Target, a bacterial protein-tyrosine-phosphatase: MNTKPIRLLFLCTGNSCRSIMAEAITNHYSNGRHLAFSAGSFPTGNIHPKAIETLTNHGIKPNAPRSKSWNEFKSESIDLVITVCDQAARESCPIFPGHPKKLHWSIPDPAKAEGSEMEINAAFEEVFNQLKQRIEKELLS

Starting nanobody (VHH), numbered sequentially along the chain: QLQLVESGGGLVQAGGSMRLSCAASRNSIFSNMGWHRQAPGKQRELVAKIFIFHTNYADSVKGRFTISRDNTKNTVYLQMNSLKVEDTAVYYCAAHDSTEYKEYWGQGTQVTVSS

In silico complex, binder last:
């Protein structure tokens, strides 16, 4: 491995569920080869409690997770930007220094799940599994 | 709908070189592209795979084969040098579409290395 981690920015409009989970999962499994961040175009300012709960159930402790604007990263060196929801992929994000590569993952919004508490928890678990599979397949392989 | 089309296979003498190409039929964002091969009576095996920031090679081809990609043409290449008879196989192109989370495969191209 070269001396610098690959710097990843996960984007979703609200930065409260999917992008928060993607950031935490990547940092947890990367062994220092990646440094992941997350942001949103219209951040909610809050992290969905079930996103944190789901991560904790998988033994993942996010490091000071925060819902935040992608404008905080305008001066950051980012190597890869990944949009994790379809709305964020259609938004005009700022130009980041270094012209990072781009990917898109079409991940369903678990916060829109309806039904029993168990069914809602299953929706978050499914999104966790999809994110982990993509991270393993596309980033960590 | 999306198709991967291999080209460049054929017959070559041992010690020779050959370059395979694989082009996607439409513009897609692939997180990785690569080559697998299957010799008669054997299982399909990974030969080389190129990601956004790194490459992986099978031990049997390291130092002899080089994978590269041209993102403007959605094309992946395999430069095969110092070919051996045991490199004889059908070579398959594969590409992973990140948006759909779907693996696409080509039809395969025959590479035959004669002694």
């Amino acid at each position: 491995m070269n001396t610098k981690p690959i710097r990843l920015l996960f984007l979703c409009t609200g930065n409260s569920c999917r992008s928060i989970m993607a950031e935490a999962i990547t940092n947890h499994y990367s062994n220092g080869r990646h440094l992941a961040f997350s942001a949103g175009s219209f951040p909610t300012g809050n992290i969905h409690p079930k996103a944190i709960e789901t991560l904790t159930n998988h033994g993942i402790k996010p490091n000071a997770p925060r819902s935040k604007s992608w404008n905080e990263f305008k001066s950051e060196s980012i190597d890869l930007v990944i949009t994790v929801c379809d709305q964020a992929a259609r938004e005009s994000c700022p130009i980041f220094p270094g012209h990072p590569k781009k990917l898109h993952w079409s991940i369903p919004d678990p916060a829109k799940a309806e039904g029993s508490e168990m069914e809602i928890n299953a929706a978050f678990e499914e999104v966790f599994n999809q994110l982990k599979q993509r991270i393993e397949k596309e980033l960590l392989s | 709908q999306l198709q991967l089309v291999e080209s460049g296979g054929g017959l070559v003498q041992a010690g020779g070189s050959m370059r395979l190409s694989c082009a996607a039929s439409r513009n897609s964002i692939f997180s990785n592209m690569g080559w697998h091969r299957q010799a008669p009576g054997k299982q399909r095996e990974l030969v080389a795979k190129i990601f956004i920031f790194h490459t992986n090679y099978a031990d049997s081809v390291k130092g002899r084969f080089t994978i590269s990609r041209d993102n403007t043409k959605n094309t992946v290449y395999l430069q095969m040098n110092s070919l051996k008879v045991e490199d004889t196989a059908v070579y398959y192109c594969a590409a992973h579409d990140s948006t759909e989370y779907k693996e696409y495969w080509g039809q395969g191209t025959q590479v035959t290395v004669s002694s």

All structures and binding outcomes below were predicted by computer, not measured.

## Candidate 1

Changing binder N to Y at position 56 and S to T at position 98 gave a large predicted loss against the starting design. N56 in CDR2 had only grazed target S141, whereas S98 in CDR3 had hydrogen-bonded to target E138 and, through its backbone, to R134. Threonine's extra methyl group may have crowded that site, but the candidate could not be placed reliably, and neither substitution was tested alone.

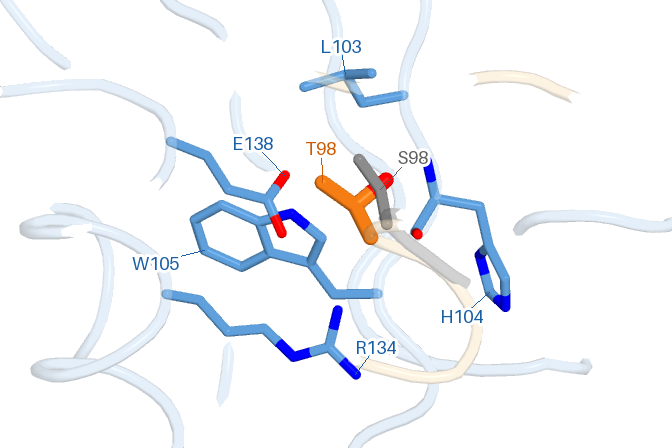
S to T at position 98, overlaid on the earlier pose near target R134 and E138, with the old side chain gray, the new one orange and target residues blue. Only one of the repeated predictions is pictured each time, with dashes for its possible hydrogen bonds; the discussion ignores those that don't recur across predictions.

## Candidate 2

With S to G at position 31 and Y to N at position 101, the binder was predicted to bind worse. In CDR1, glycine gave up serine's hydrogen bond to target E138 and most of its packing against L103 and E138. In CDR3, Y101 had lain across target Q133, R134 and K137, but the shorter asparagine reached only R134. Binder I52 also lost touch with target L80. Either substitution could have contributed.

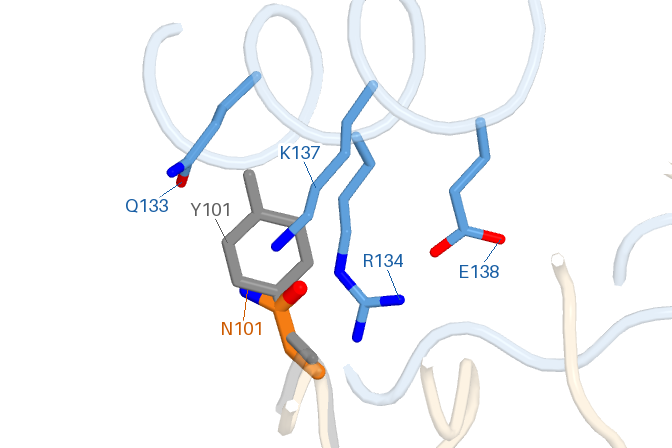
Y to N at position 101, with target Q133, R134 and K137.

## Candidate 3

I to M at position 52, together with Y to E at position 101, scored far below the current lead, still the starting design. Binder I52 had nestled among target L80, K101 and L103, a strand surface suited to a branched hydrocarbon. No dependable pose emerged, so disrupted packing here, or along the helix covered by binder Y101, remained an inference.

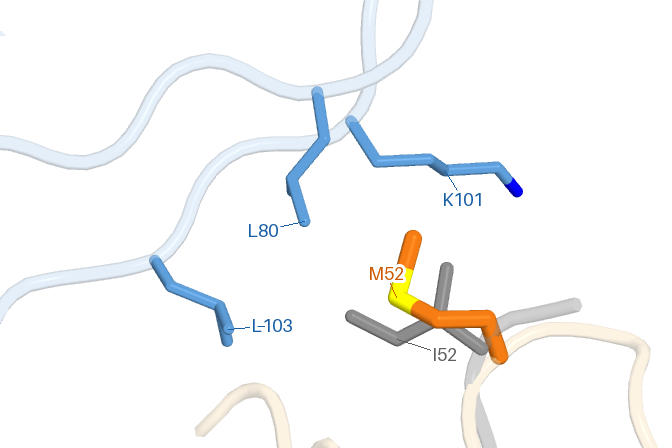
I to M at position 52, overlaid on the earlier pose beside target L80, K101 and L103.

## Candidate 4

T to K at position 99 left predicted binding essentially unchanged and was not kept. Both residues rested against target H104 and used their backbone to hydrogen-bond with R134 and the H104 backbone. This reliance on the main chain probably explained the tolerance for such a different side chain.

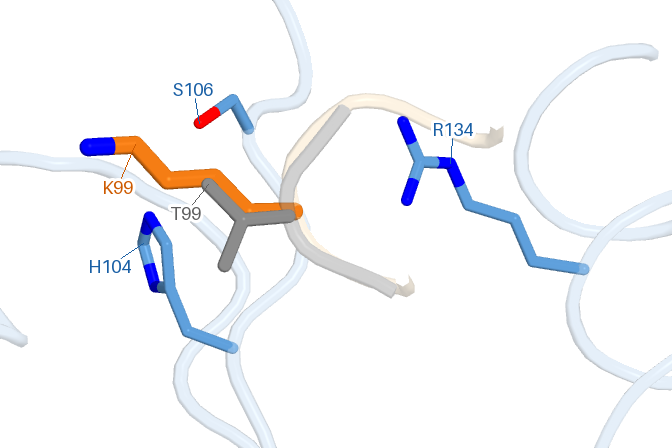
T to K at position 99, with target H104, S106 and R134.

## Candidate 5

Pairing I to M at position 52 with H to V at position 96 was predicted to destabilize the complex severely. Binder H96 had contacted target K137 and E138 and hydrogen-bonded to the latter, which a valine side chain cannot do. The new pose was uncertain, and because methionine was never tested alone, its share of the loss was unknown.

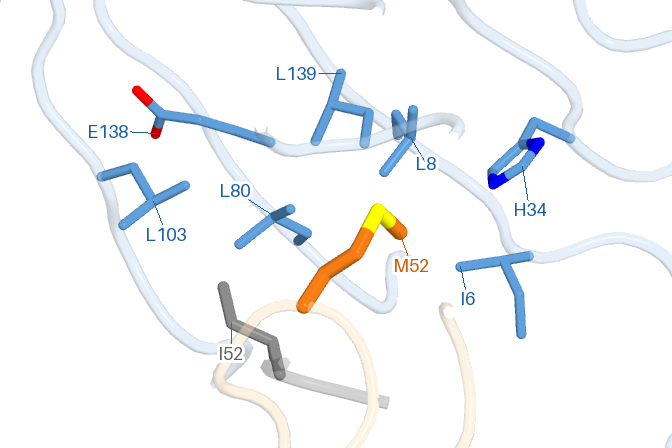
I to M at position 52, with target I6, L80 and L103.

## Candidate 6

A large predicted loss followed S to K at position 98 and Y to D at position 101. Lysine may have been too long for serine's place beside target R134 and E138, while aspartate lacked the ring that had covered Q133, R134 and K137. Without a trustworthy pose, neither explanation could be checked.

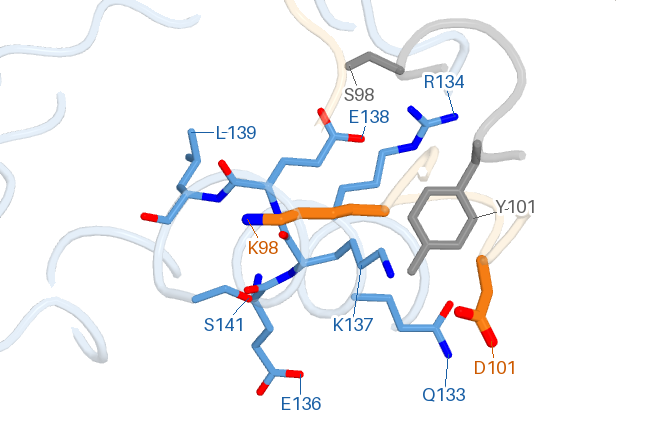
S to K at position 98 and Y to D at position 101, overlaid on the earlier pose near target Q133, R134, K137 and E138.

## Candidate 7

The candidate carrying S to A at position 31 and F to Y at position 51 was predicted to bind better and became the current lead. Alanine stayed against target L103 and E138 without serine's hydrogen bond, and tyrosine touched target S141 more lightly than phenylalanine had. Elsewhere, binder T99 gained a backbone-to-backbone hydrogen bond with target S106. The local contacts did not explain the gain, which may have reflected better seating of CDR3, and neither substitution could be credited alone.

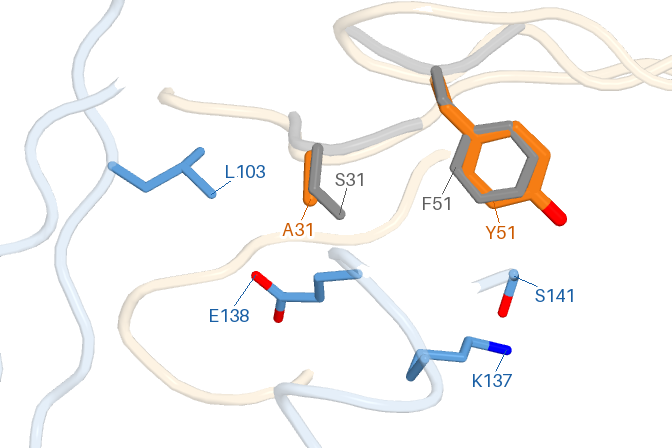
S to A at position 31 and F to Y at position 51, with target L103, E138 and S141.

## Candidate 8

N to I at position 32 produced a predicted gain and was carried forward. Asparagine had scarcely reached target K137, whereas isoleucine settled against it. Lysine has a long hydrocarbon stem beneath its charged tip, which plausibly suited a nonpolar neighbor.

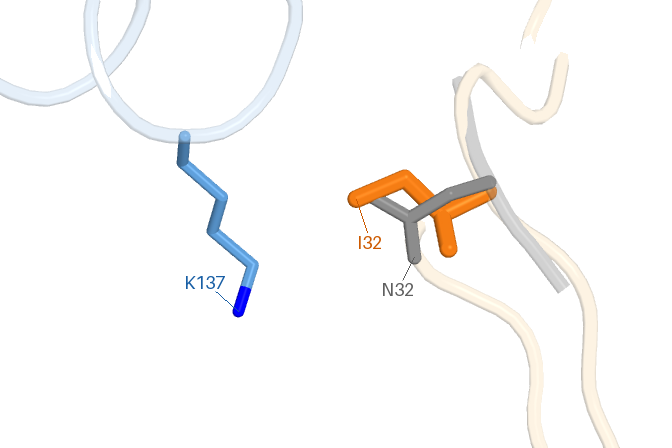
N to I at position 32, beside target K137.

## Candidate 9

I to E at position 32 scored far below the current lead. Isoleucine's contact with target K137 might seem replaceable by a salt bridge, but the glutamate variant had no reliable binding arrangement. Together with the asparagine result, this suggested that the position favored hydrophobic contact over polarity or complementary charge.

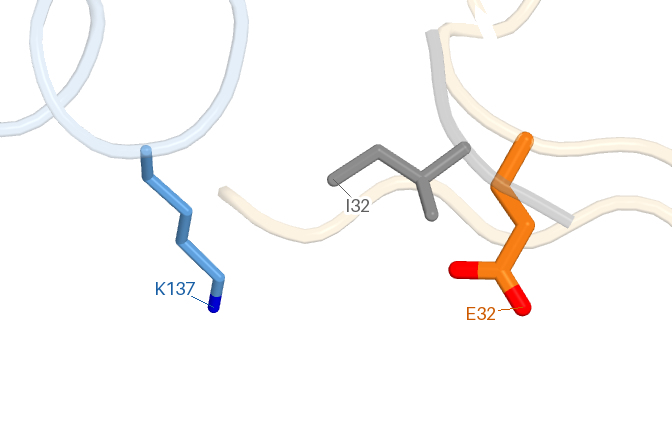
I to E at position 32, with target K137.

## Candidate 10

Combining Y to L at position 51 with Y to N at position 101 was predicted to destabilize the complex. Binder Y51 rested against target S141 in the current lead, while leucine merely brushed K137, E138 and S141. Binder N101 kept contact with target R134 and hydrogen-bonded to Q133, but lost K137. The new bond apparently did not offset the reduced packing across the two sites.

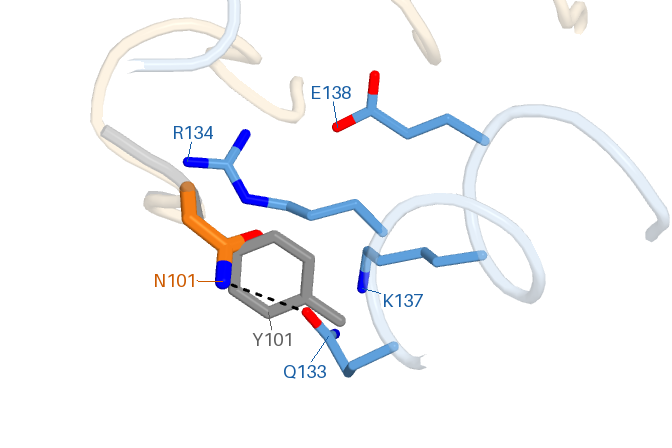
Y to N at position 101, near target Q133, R134 and K137.

## Candidate 11

I to V at position 52 plus Y to N at position 101 was predicted to bind worse. Valine preserved isoleucine's contacts with target K101 and L103, while asparagine retained R134 but gave up Q133 and K137. Every candidate containing N101 had scored below its lead, which implicated the missing ring without isolating it.

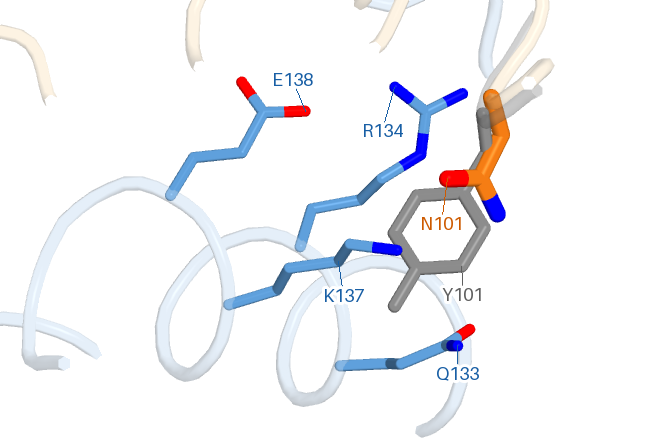
Y to N at position 101, alongside target Q133, R134, K137 and E138.

## Candidate 12

I to D at position 29 scored about level with the current lead, which was retained. Aspartate maintained this CDR1 position's contact with target L103 and added a hydrogen bond to the H104 backbone. The cost of stripping water from a charged group may have cancelled the benefit.

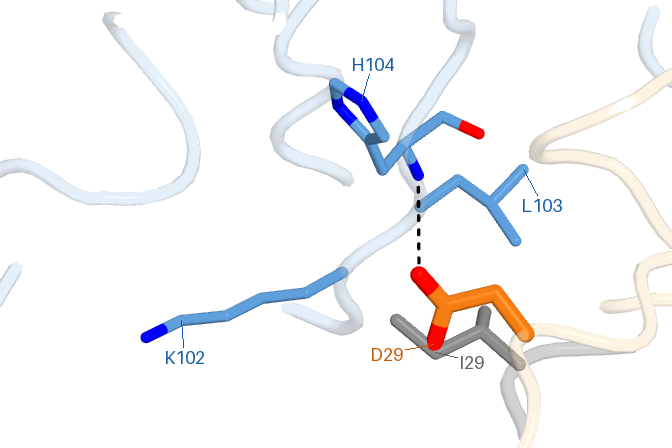
I to D at position 29, with target K102, L103 and H104.

## Candidate 13

I to Y at position 29 was predicted to stabilize the complex, and this candidate became the current lead. Isoleucine had met only target L103, whereas tyrosine extended along K102, L103 and H104. Its broad ring probably helped by covering more of this strand than either isoleucine or aspartate.

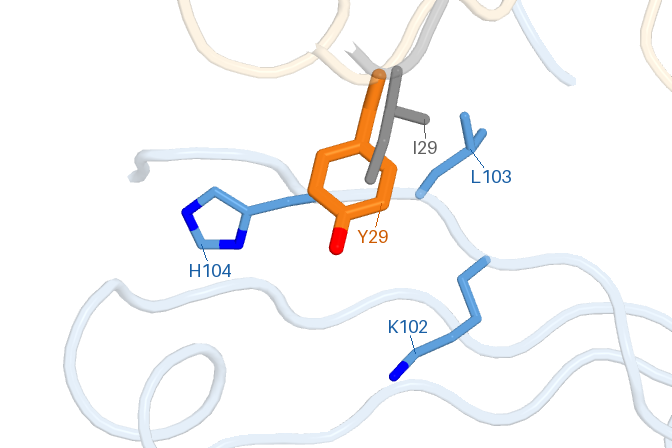
I to Y at position 29, with target K102, L103 and H104.

## Candidate 14

Substituting Y to D at both positions 29 and 101 brought a large predicted loss. Binder D29 kept only a glancing contact with target L103. Binder D101 formed a salt bridge with target R134, but lost Q133 and K137 and lay near the similarly charged E138. The hydrogen bond from binder T99 to target R134 and the salt bridge from binder E103 to target K137 also disappeared. The new ion pair seemed a poor exchange for this wider network.

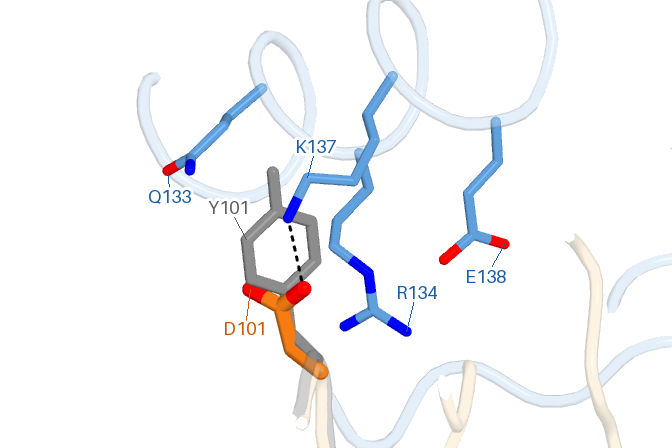
Y to D at position 101, with target Q133, R134, K137 and E138.

## Candidate 15

With S to E at position 98, the binder was predicted to bind far worse. Serine had hydrogen-bonded to target E138, so glutamate would probably have brought both bulk and repulsion, although no credible pose was available to show this. Threonine and lysine here had also accompanied large losses, consistent with a site that had little spare room.

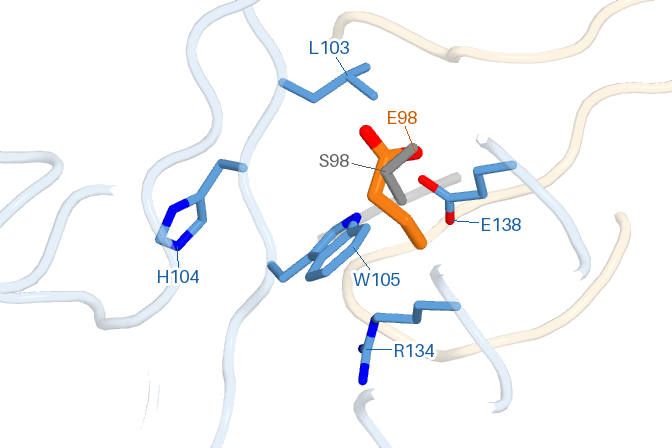
S to E at position 98, overlaid on the earlier pose near target R134 and E138.

## Final design and target preferences

Candidate 13 was the best overall and was predicted to bind far better than the start. It carried I to Y at position 29, S to A at position 31, N to I at position 32 and F to Y at position 51.

Final sequence: QLQLVESGGGLVQAGGSMRLSCAASRNSYFAIMGWHRQAPGKQRELVAKIYIFHTNYADSVKGRFTISRDNTKNTVYLQMNSLKVEDTAVYYCAAHDSTEYKEYWGQGTQVTVSS

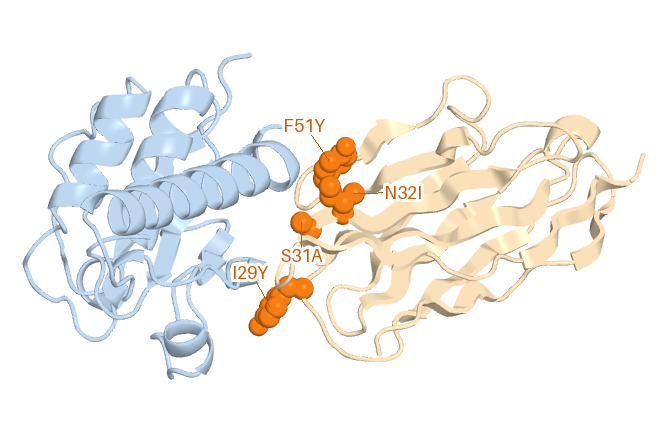
The final complex, with the target pale blue, the binder pale orange and side chains that differ from the start as orange spheres.

The predictions favored a binder that spanned the target's strands and the neighboring helix. On the strands, this meant an aromatic ring at binder position 29 along target K102 to H104, and hydrophobic I52 and F53 over the patch formed by target I6, D79, L80, K101 and L103, although F53 was never varied. Binder position 99 bonded through its backbone and accepted threonine or lysine. A small alanine at position 31 fitted against target L103 and E138, but was favored only jointly with Y51.

Along the helix, the predictions favored nonpolar binder I32 against target K137, aromatic Y101 across target Q133, R134 and K137, and H96 and a small S98 as hydrogen-bond partners for target E138. The salt bridge from binder E103 to target K137 and the hydrogen bond from binder H54 to the target S141 backbone completed the modelled interface. The predictions argued against glutamate at position 32 or 98 and, from paired substitutions only, against other larger residues at 98 or smaller polar and acidic ones at 101, even where a positive charge on the target lay within reach.